Fitting a helical minibinder to an SCP2 domain

The site on this SCP2 domain-containing protein, from a Candidatus Lokiarchaeota archaeon, poses a problem of mixed chemistry. Its helices present methionine, leucine and aromatic side chains among lysines and carboxylates, so a partner has to cover greasy surface without stranding charges away from water. Our binder is an 80-residue miniprotein that meets it with two helices. All structures and outcomes here are computed predictions, and none has been measured.

Target sequence: MDKKEFQVKMLFYLMLKSLDEIVKVDEELQEEMEDFKAKIQWKIGNFTGYQVFKDGKYSWVIDKEIEDPDVTMTIRDLDVAKDFFTGELDGTSAYMSGVLQIEGNLLLTMTYNSLAEYIIDYLKPLIEG

Starting binder: EEEEEDEDDIFDDLFDEYKDLYDIVLEIFEIIVELMNDDEDGDKDKDKKKKKKKKKKLLQDIIKLLFKLLRIFMKLIEEN

Co-folded model of the target and the binder:
């Protein structure tokens, strides 16, 4: 992979992994996840990864596609993806402008946005760059 | 041109190494959290919210540190 792809892929990996740790310590997130069941496919430039929320548990995979995802989120531009994962571009603005394409169940997407806000709040001090 | 292929291999290797480093740091965090639970089992429910805030802040600080290390490393690569 090239340097920009590495930077974006590391941000994506750290976001996916960090949520696994956040879920273990955040009781409010645990309560929201009890009823949340979703398979979320990500497509970022040319690489893929997915998240699975089931039975109050969270799992994730990078460099793989999941069968029959409930929601597919696509960001084609790596600069956009960088801004999104660092919180400089919020999910609603990205969706409304069309740089984040969302296919599938919109209700699950709204619940996922709440989960993503926990992660973005952890990352906000990194937006200084 | 062969140097370009070597650069792609370098970033693939760096990705794997950073994954391992991140996993180790988070395993240490999990041990620290388990030790915090054992030490505070004597404290009943009255301070439970305060303990959860401390654990969340610790995780938040660790995640910020990992992202700062990544940014510093990327700046060093750009300068060289």
């Amino acid at each position: 992979m090239d340097k920009k792809e590495f930077q974006v892929k590391m941000l994506f990996y750290l976001m996916l992994k960090s949520l696994d740790e956040i879920v273990k310590v955040d009781e409010e997130l645990q309560e929201e996840m009890e009823d949340f069941k979703a398979k979320i496919q990500w497509k970022i430039g040319n690489f893929t990864g997915y998240q699975v929320f089931k039975d109050g548990k969270y799992s994730w995979v990078i460099d793989k596609e999941i069968e029959d995802p409930d929601v597919t989120m696509t960001i084609r531009d790596l600069d956009v993806a960088k801004d999104f994962f660092t919180g400089e571009l919020d999910g609603t603005s990205a969706y409304m402008s069309g740089v984040l394409q969302i296919e599938g169940n919109l209700l699950l997407t709204m619940t996922y946005n709440s989960l993503a806000e926990y992660i973005i709040d952890y990352l906000k001090p990194l937006i200084e760059g | 041109e062969e140097e370009e292929e070597d650069e792609d291999d370098i970033f693939d290797d760096l990705f794997d190494e950073y994954k391992d480093l991140y996993d180790i740091v988070l395993e240490i965090f999990e041990i620290i959290v388990e030790l915090m639970n054992d030490d505070e089992d004597g404290d009943k429910d009255k301070d439970k919210k305060k303990k959860k805030k401390k654990k969340k802040k610790l995780l938040q600080d660790i995640i910020k540190l990992l992202f700062k290390l990544l940014r510093i490393f990327m700046k060093l690569i750009e300068e060289n």

Each candidate is built on the best design so far, the baseline, and compared with it.

We begin with p.Phe11Gln in helix 1, where the phenylalanine lies against target Met1, Asp2, Lys3 and Phe6. It is worth a look, because it is predicted to impair binding, and we drop it. The binder can no longer be placed reliably; presumably a flexible amide is a poor substitute for a broad ring.

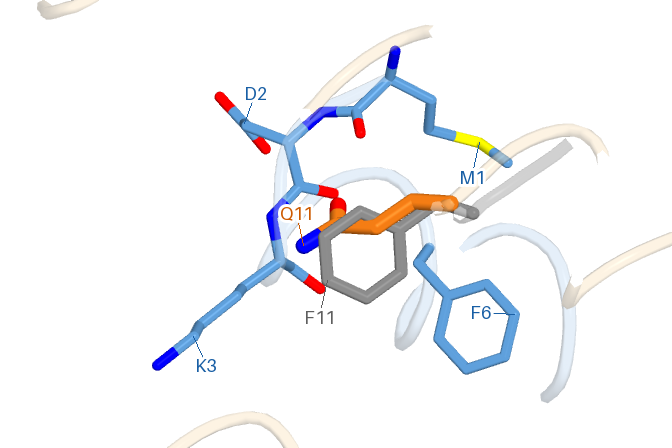
The p.Phe11Gln replacement, with the old side chain gray, the new one orange, and target Met1, Asp2, Lys3 and Phe6 blue. Only one of the repeated predictions is pictured each time, with dashes for its possible hydrogen bonds; a bond that most other predictions lack is treated as absent in the text.

In helix 2, p.Arg71Gln replaces an arginine that only grazes target Leu126, Glu128 and Gly129. Per the model, it probably does not alter affinity, so arginine stays. Glutamine makes no lasting contact, suggesting that this charge contributes little.

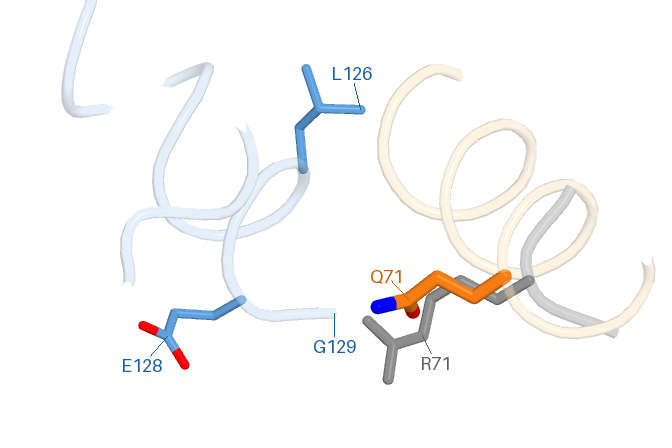
The p.Arg71Gln replacement near target Leu126, Glu128 and Gly129.

Next, p.Asp8Glu lengthens a helix 1 acid resting on target Met1. The computed verdict is inconsequential, and the baseline stands. Glutamate offers the same charge and touches the same methionine.

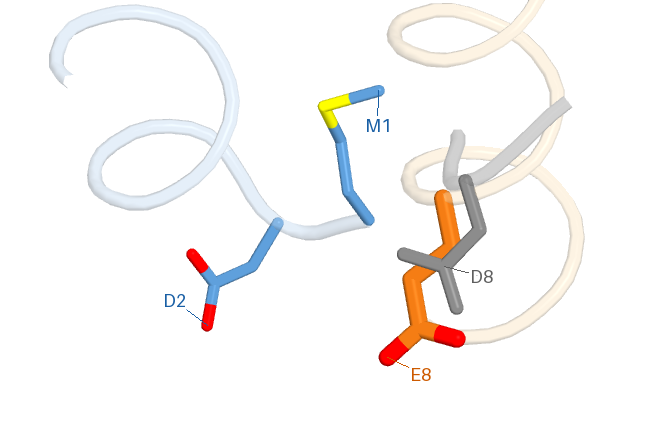
The p.Asp8Glu replacement beside target Met1 and Asp2.

The candidate p.Asp12Tyr + p.Phe67Ile + p.Arg71Lys spans both helices. Binder Asp12 hydrogen-bonds to the backbone of target Met1, Phe67 sits among target Leu11, Leu14, Leu123 and Leu126, and binder Arg71 is peripheral. Introducing these replacements lowers predicted affinity, and none is kept. No reliable pose emerges. I suspect the loss of the ring among the leucines, but it is not tested separately.

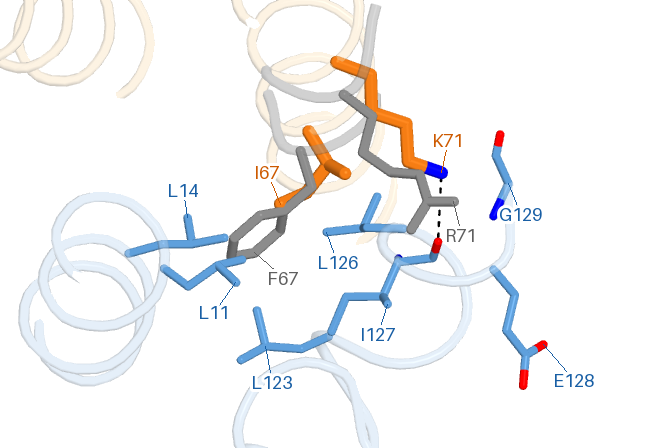
The p.Phe67Ile and p.Arg71Lys replacements with target Leu11, Leu14, Leu123, Leu126 and Glu128.

With p.Asp12Glu we extend the acid that bonds to the backbone of target Met1. The result is modelled to bind about as tightly as the baseline, which we retain. Glutamate rests against that methionine without the hydrogen bond, while other contacts come and go, so the bond appears dispensable.

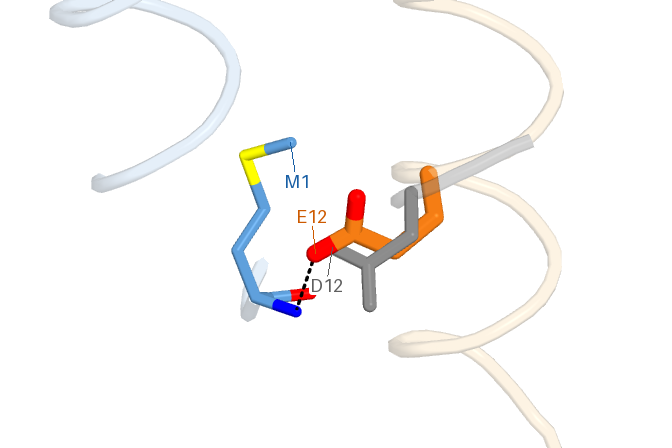
The p.Asp12Glu replacement beside target Met1.

Further along helix 1, p.Phe15Tyr adds a hydroxyl to a ring touching target Met1, Phe6, Lys9, Met10 and Tyr13. It merits attention because predicted binding improves, and it becomes the baseline. Tyrosine keeps those neighbours except target Tyr13. A polar tip may suit a partly exposed position, though the contacts do not explain the gain.

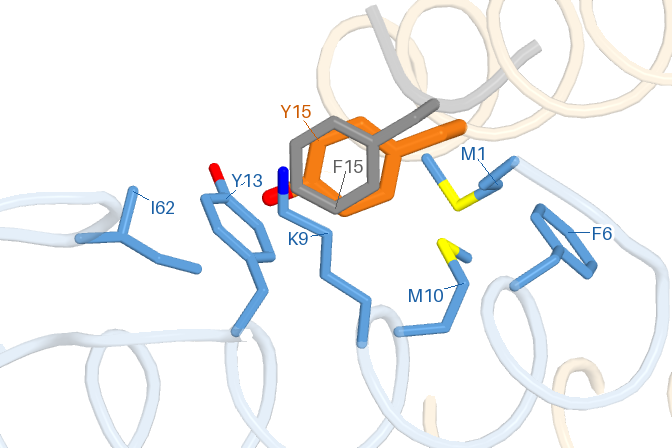
The p.Phe15Tyr replacement among target Met1, Phe6, Lys9, Met10 and Tyr13.

Now take p.Asp8Glu + p.Leu26Phe + p.Glu78Asp. In helix 1, Asp8 contacts target Met1 and Leu26 leans on target Glu21; in helix 2, Glu78 brushes target Gln7 and Lys82. Per the model, the combination probably boosts affinity, and all three are carried forward. Binder Phe26 spreads across target Leu14, Lys17, Ser18 and Glu21, binder Asp78 pairs with target Lys3, and binder Glu8 behaves as before, although a salt bridge from binder Asp23 to target Lys17 goes. The ring's wider coverage is a plausible cause, but this candidate cannot apportion credit.

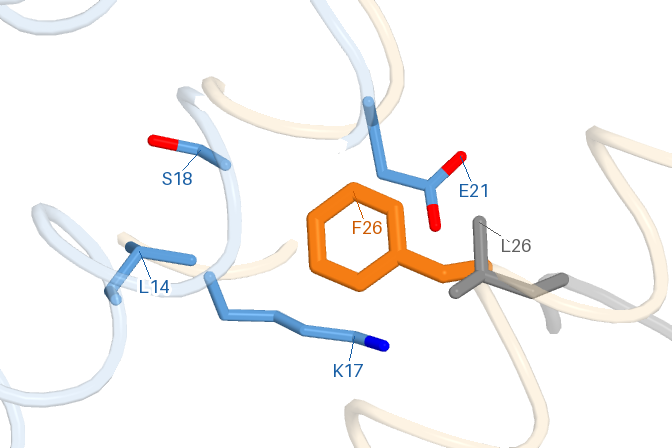
The p.Leu26Phe replacement against target Leu14, Lys17, Ser18 and Glu21.

The set p.Tyr18Met + p.Tyr22Phe + p.Phe29Arg alters helix 1 rings that respectively touch target Phe6 and Met10; Met10, Tyr13 and Leu14; and Val25. The predicted verdict is neutral, and we leave it behind. Binder Met18 and Phe22 preserve their predecessors' contacts, while Arg29 trades packing for a salt bridge to target Glu21. Similar nonpolar coverage may suffice, or opposing effects may cancel.

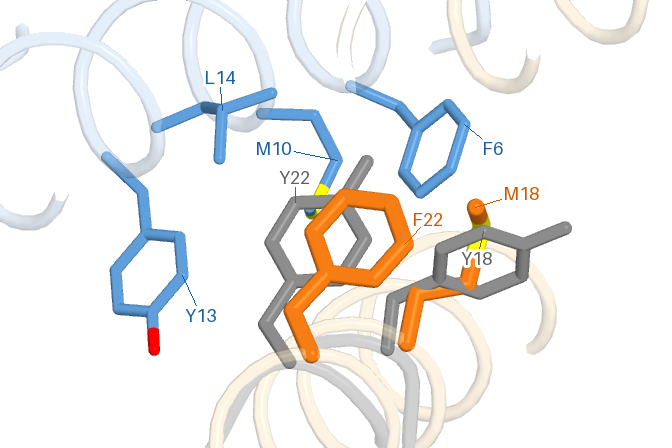
The p.Tyr18Met and p.Tyr22Phe replacements with target Phe6, Met10, Tyr13 and Leu14.

Then comes p.Asp23Tyr, at a helix 1 carboxylate hydrogen-bonded to target Tyr13. Introducing it lowers predicted affinity sharply, so aspartate remains. There is no trustworthy pose to inspect, but a bulky ring may both disrupt that bond and crowd the target tyrosine.

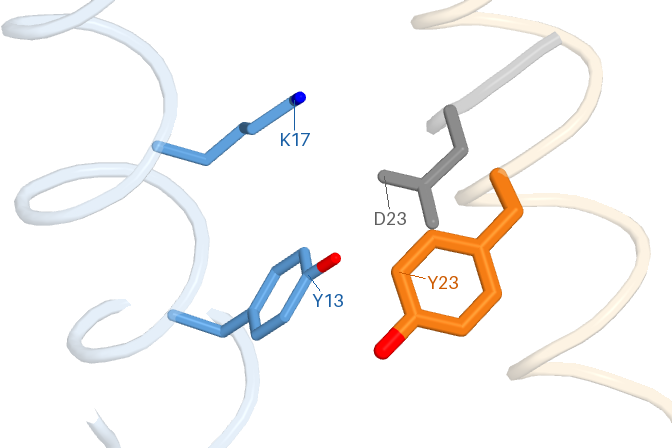
The p.Asp23Tyr variant laid onto the earlier design's pose, with target Tyr13 and Lys17.

In p.Leu14Tyr + p.Ile63Leu + p.Phe73Trp, binder Leu14 and Phe73 both meet target Phe6, while Ile63 in helix 2 touches target Ser18, Ile22 and Tyr122. This candidate is expected to bind about as tightly as the baseline and is not adopted. Both new aromatics still reach target Phe6, and binder Leu63 retains only target Ser18. The added bulk seems to buy no net advantage.

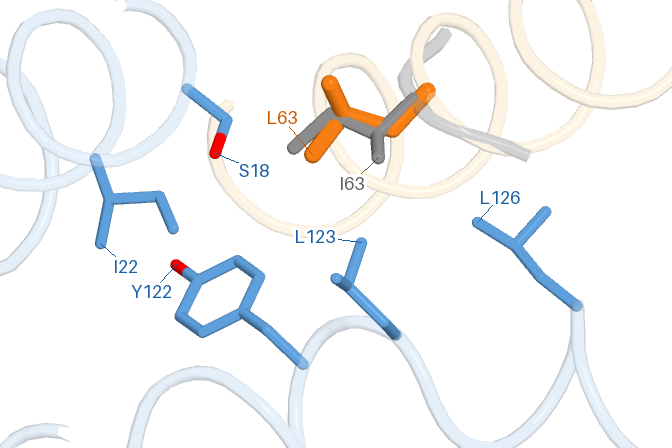
The p.Ile63Leu replacement with target Ser18, Ile22, Tyr122, Leu123 and Leu126.

Consider p.Phe11Trp + p.Tyr15Asp + p.Asp23Met, which changes two rings covering target Met1 and Phe6, plus the acid bonded to target Tyr13. It is instructive because modelled binding suffers, and we discard it. The pose shifts: binder Trp11 just skims target Met1, and binder Asp15 and Met23 find no stable partners. Placing a carboxylate against nonpolar surface is probably costly, though any of these replacements could contribute.

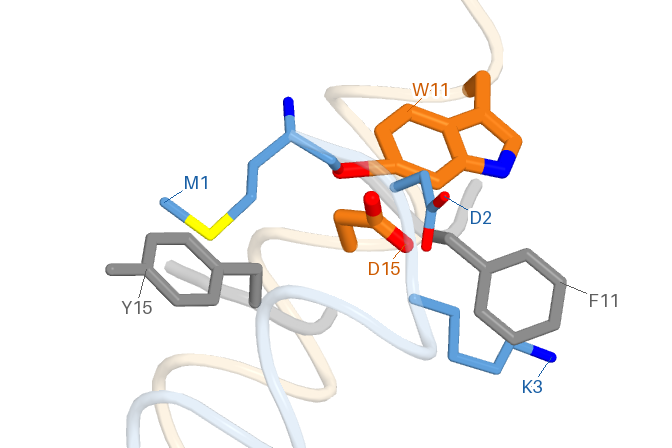
The p.Phe11Trp and p.Tyr15Asp replacements near target Met1, Asp2 and Lys3, with the old binder laid onto the new pose.

On its own, p.Phe11Tyr revisits the ring against target Met1, Asp2, Lys3 and Phe6. The model suggests essentially unchanged affinity, so phenylalanine stays. Tyrosine keeps all those contacts. Set beside glutamine, this argues that the ring matters and a hydroxyl is tolerated.

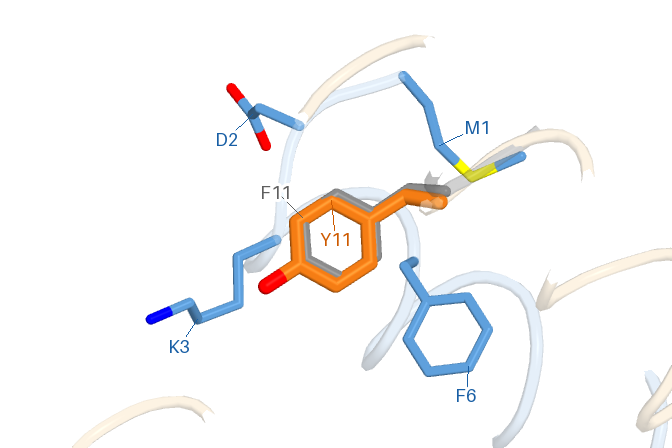
The p.Phe11Tyr replacement against target Met1, Asp2, Lys3 and Phe6.

With p.Phe11Ala + p.Asp23Glu + p.Met74Phe we change that same ring, the partner of target Tyr13, and a helix 2 methionine lying on target Lys3, Phe6 and Gln7. The computed verdict is strongly detrimental, and the baseline holds. Binder Ala11 scarcely reaches target Met1, binder Glu23 loses the hydrogen bond, and binder Phe74 contacts target Gln7 and Leu11. The first two losses echo earlier single replacements, but their shares here are unknown.

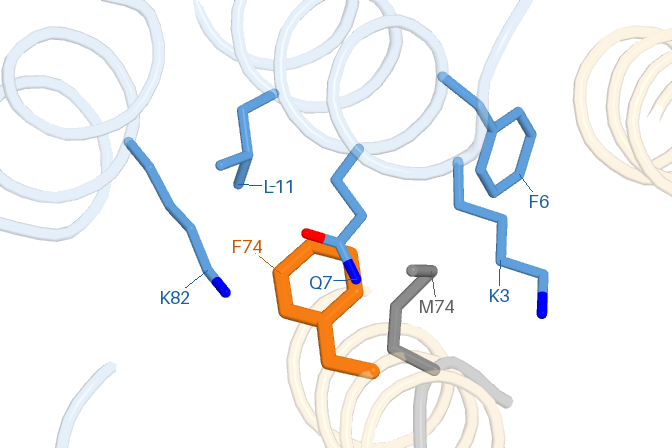
The p.Met74Phe replacement with target Lys3, Phe6, Gln7, Leu11 and Lys82.

In helix 2, p.Lys64Ile replaces a lysine lying across target Pro125 and Leu126. Introducing it raises predicted affinity, and it joins the baseline. Isoleucine touches the same pair, and binder Asp23 gains contact with target Tyr13. Proline and leucine side chains offer nothing to a positive charge, so a branched hydrocarbon probably suits them better.

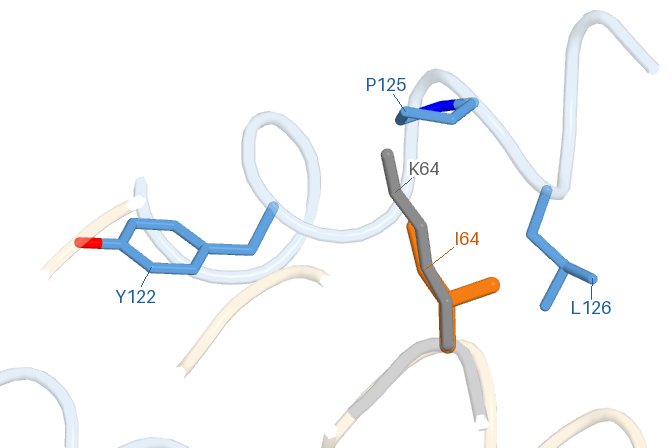
The p.Lys64Ile replacement beside target Tyr122, Pro125 and Leu126.

Back in helix 1, p.Phe26Ile removes the ring spanning target Leu14, Lys17 and Glu21. The result is modelled as a looser binder than the baseline, so phenylalanine is retained. Isoleucine reaches only target Glu21, as leucine did, which supports the idea that the ring's reach is useful.

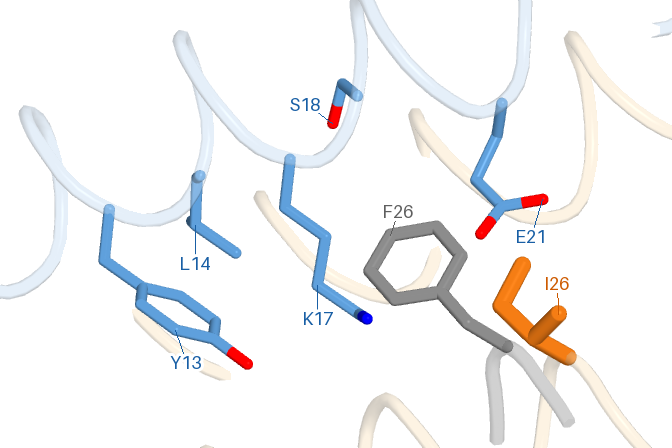
The p.Phe26Ile replacement with target Tyr13, Leu14, Lys17, Ser18 and Glu21.

The replacement p.Ile63Leu now appears alone, where isoleucine touches target Ser18 and Ile22. It deserves a look because it improves predicted binding, and we keep it. Leucine holds both contacts and adds target Tyr122, while binder Glu30 gains a salt bridge to target Lys17. Its different branching may fit better, but apparently only in context: the earlier candidate with this leucine, which had additional aromatic replacements and lacked binder Ile64, showed no gain.

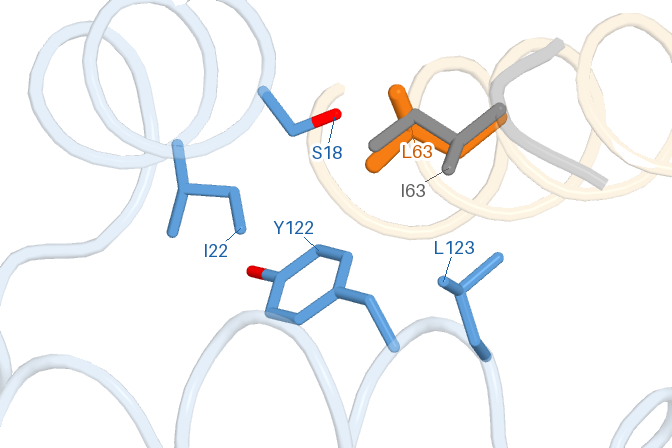
The p.Ile63Leu replacement among target Ser18, Ile22, Tyr122 and Leu123.

The best design is therefore p.Asp8Glu + p.Phe15Tyr + p.Leu26Phe + p.Ile63Leu + p.Lys64Ile + p.Glu78Asp. It is predicted to bind far better than the start, with a confidently modelled interface.

Final binder: EEEEEDEEDIFDDLYDEYKDLYDIVFEIFEIIVELMNDDEDGDKDKDKKKKKKKKKKLLQDILILLFKLLRIFMKLIDEN

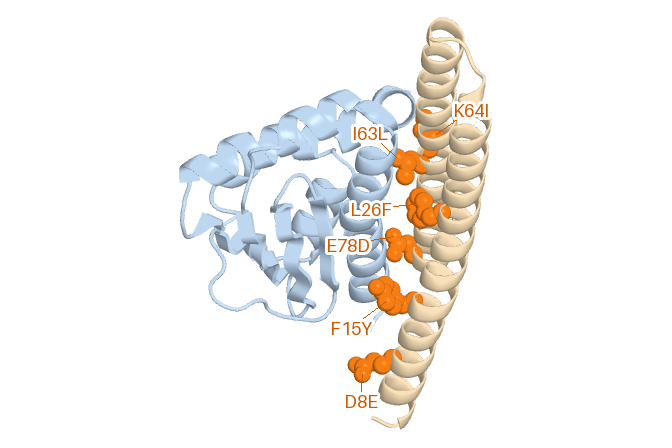
The whole final complex, with the target pale blue, the binder pale orange, and side chains that differ from the start as orange spheres.

For this target, the predictions favor a run of aromatics along binder helix 1: phenylalanine or tyrosine at 11 and tyrosine at 15 over target Met1 and Phe6, then phenylalanine at 26 reaching target Leu14, Lys17 and Glu21. Between them they favor aspartate at 23, hydrogen-bonded to target Tyr13. On helix 2 they prefer leucine at 63 against target Ile22 and Tyr122, together with isoleucine at 64 against target Pro125 and Leu126. Binder Phe67 looks worth keeping in the target's leucine cluster, although it is never varied alone. Salt bridges sit around this core, from binder Glu30 to target Lys17 and Lys24, binder Lys52 to target Glu27, and binder Asp78 to target Lys82.

Conservative replacements at binder positions 8, 12 and 71 make little predicted difference. The changes to avoid, as far as the predictions go, are removing the ring at 11 or 26, putting a bulky ring at 23 and, less certainly, putting an acid at 15.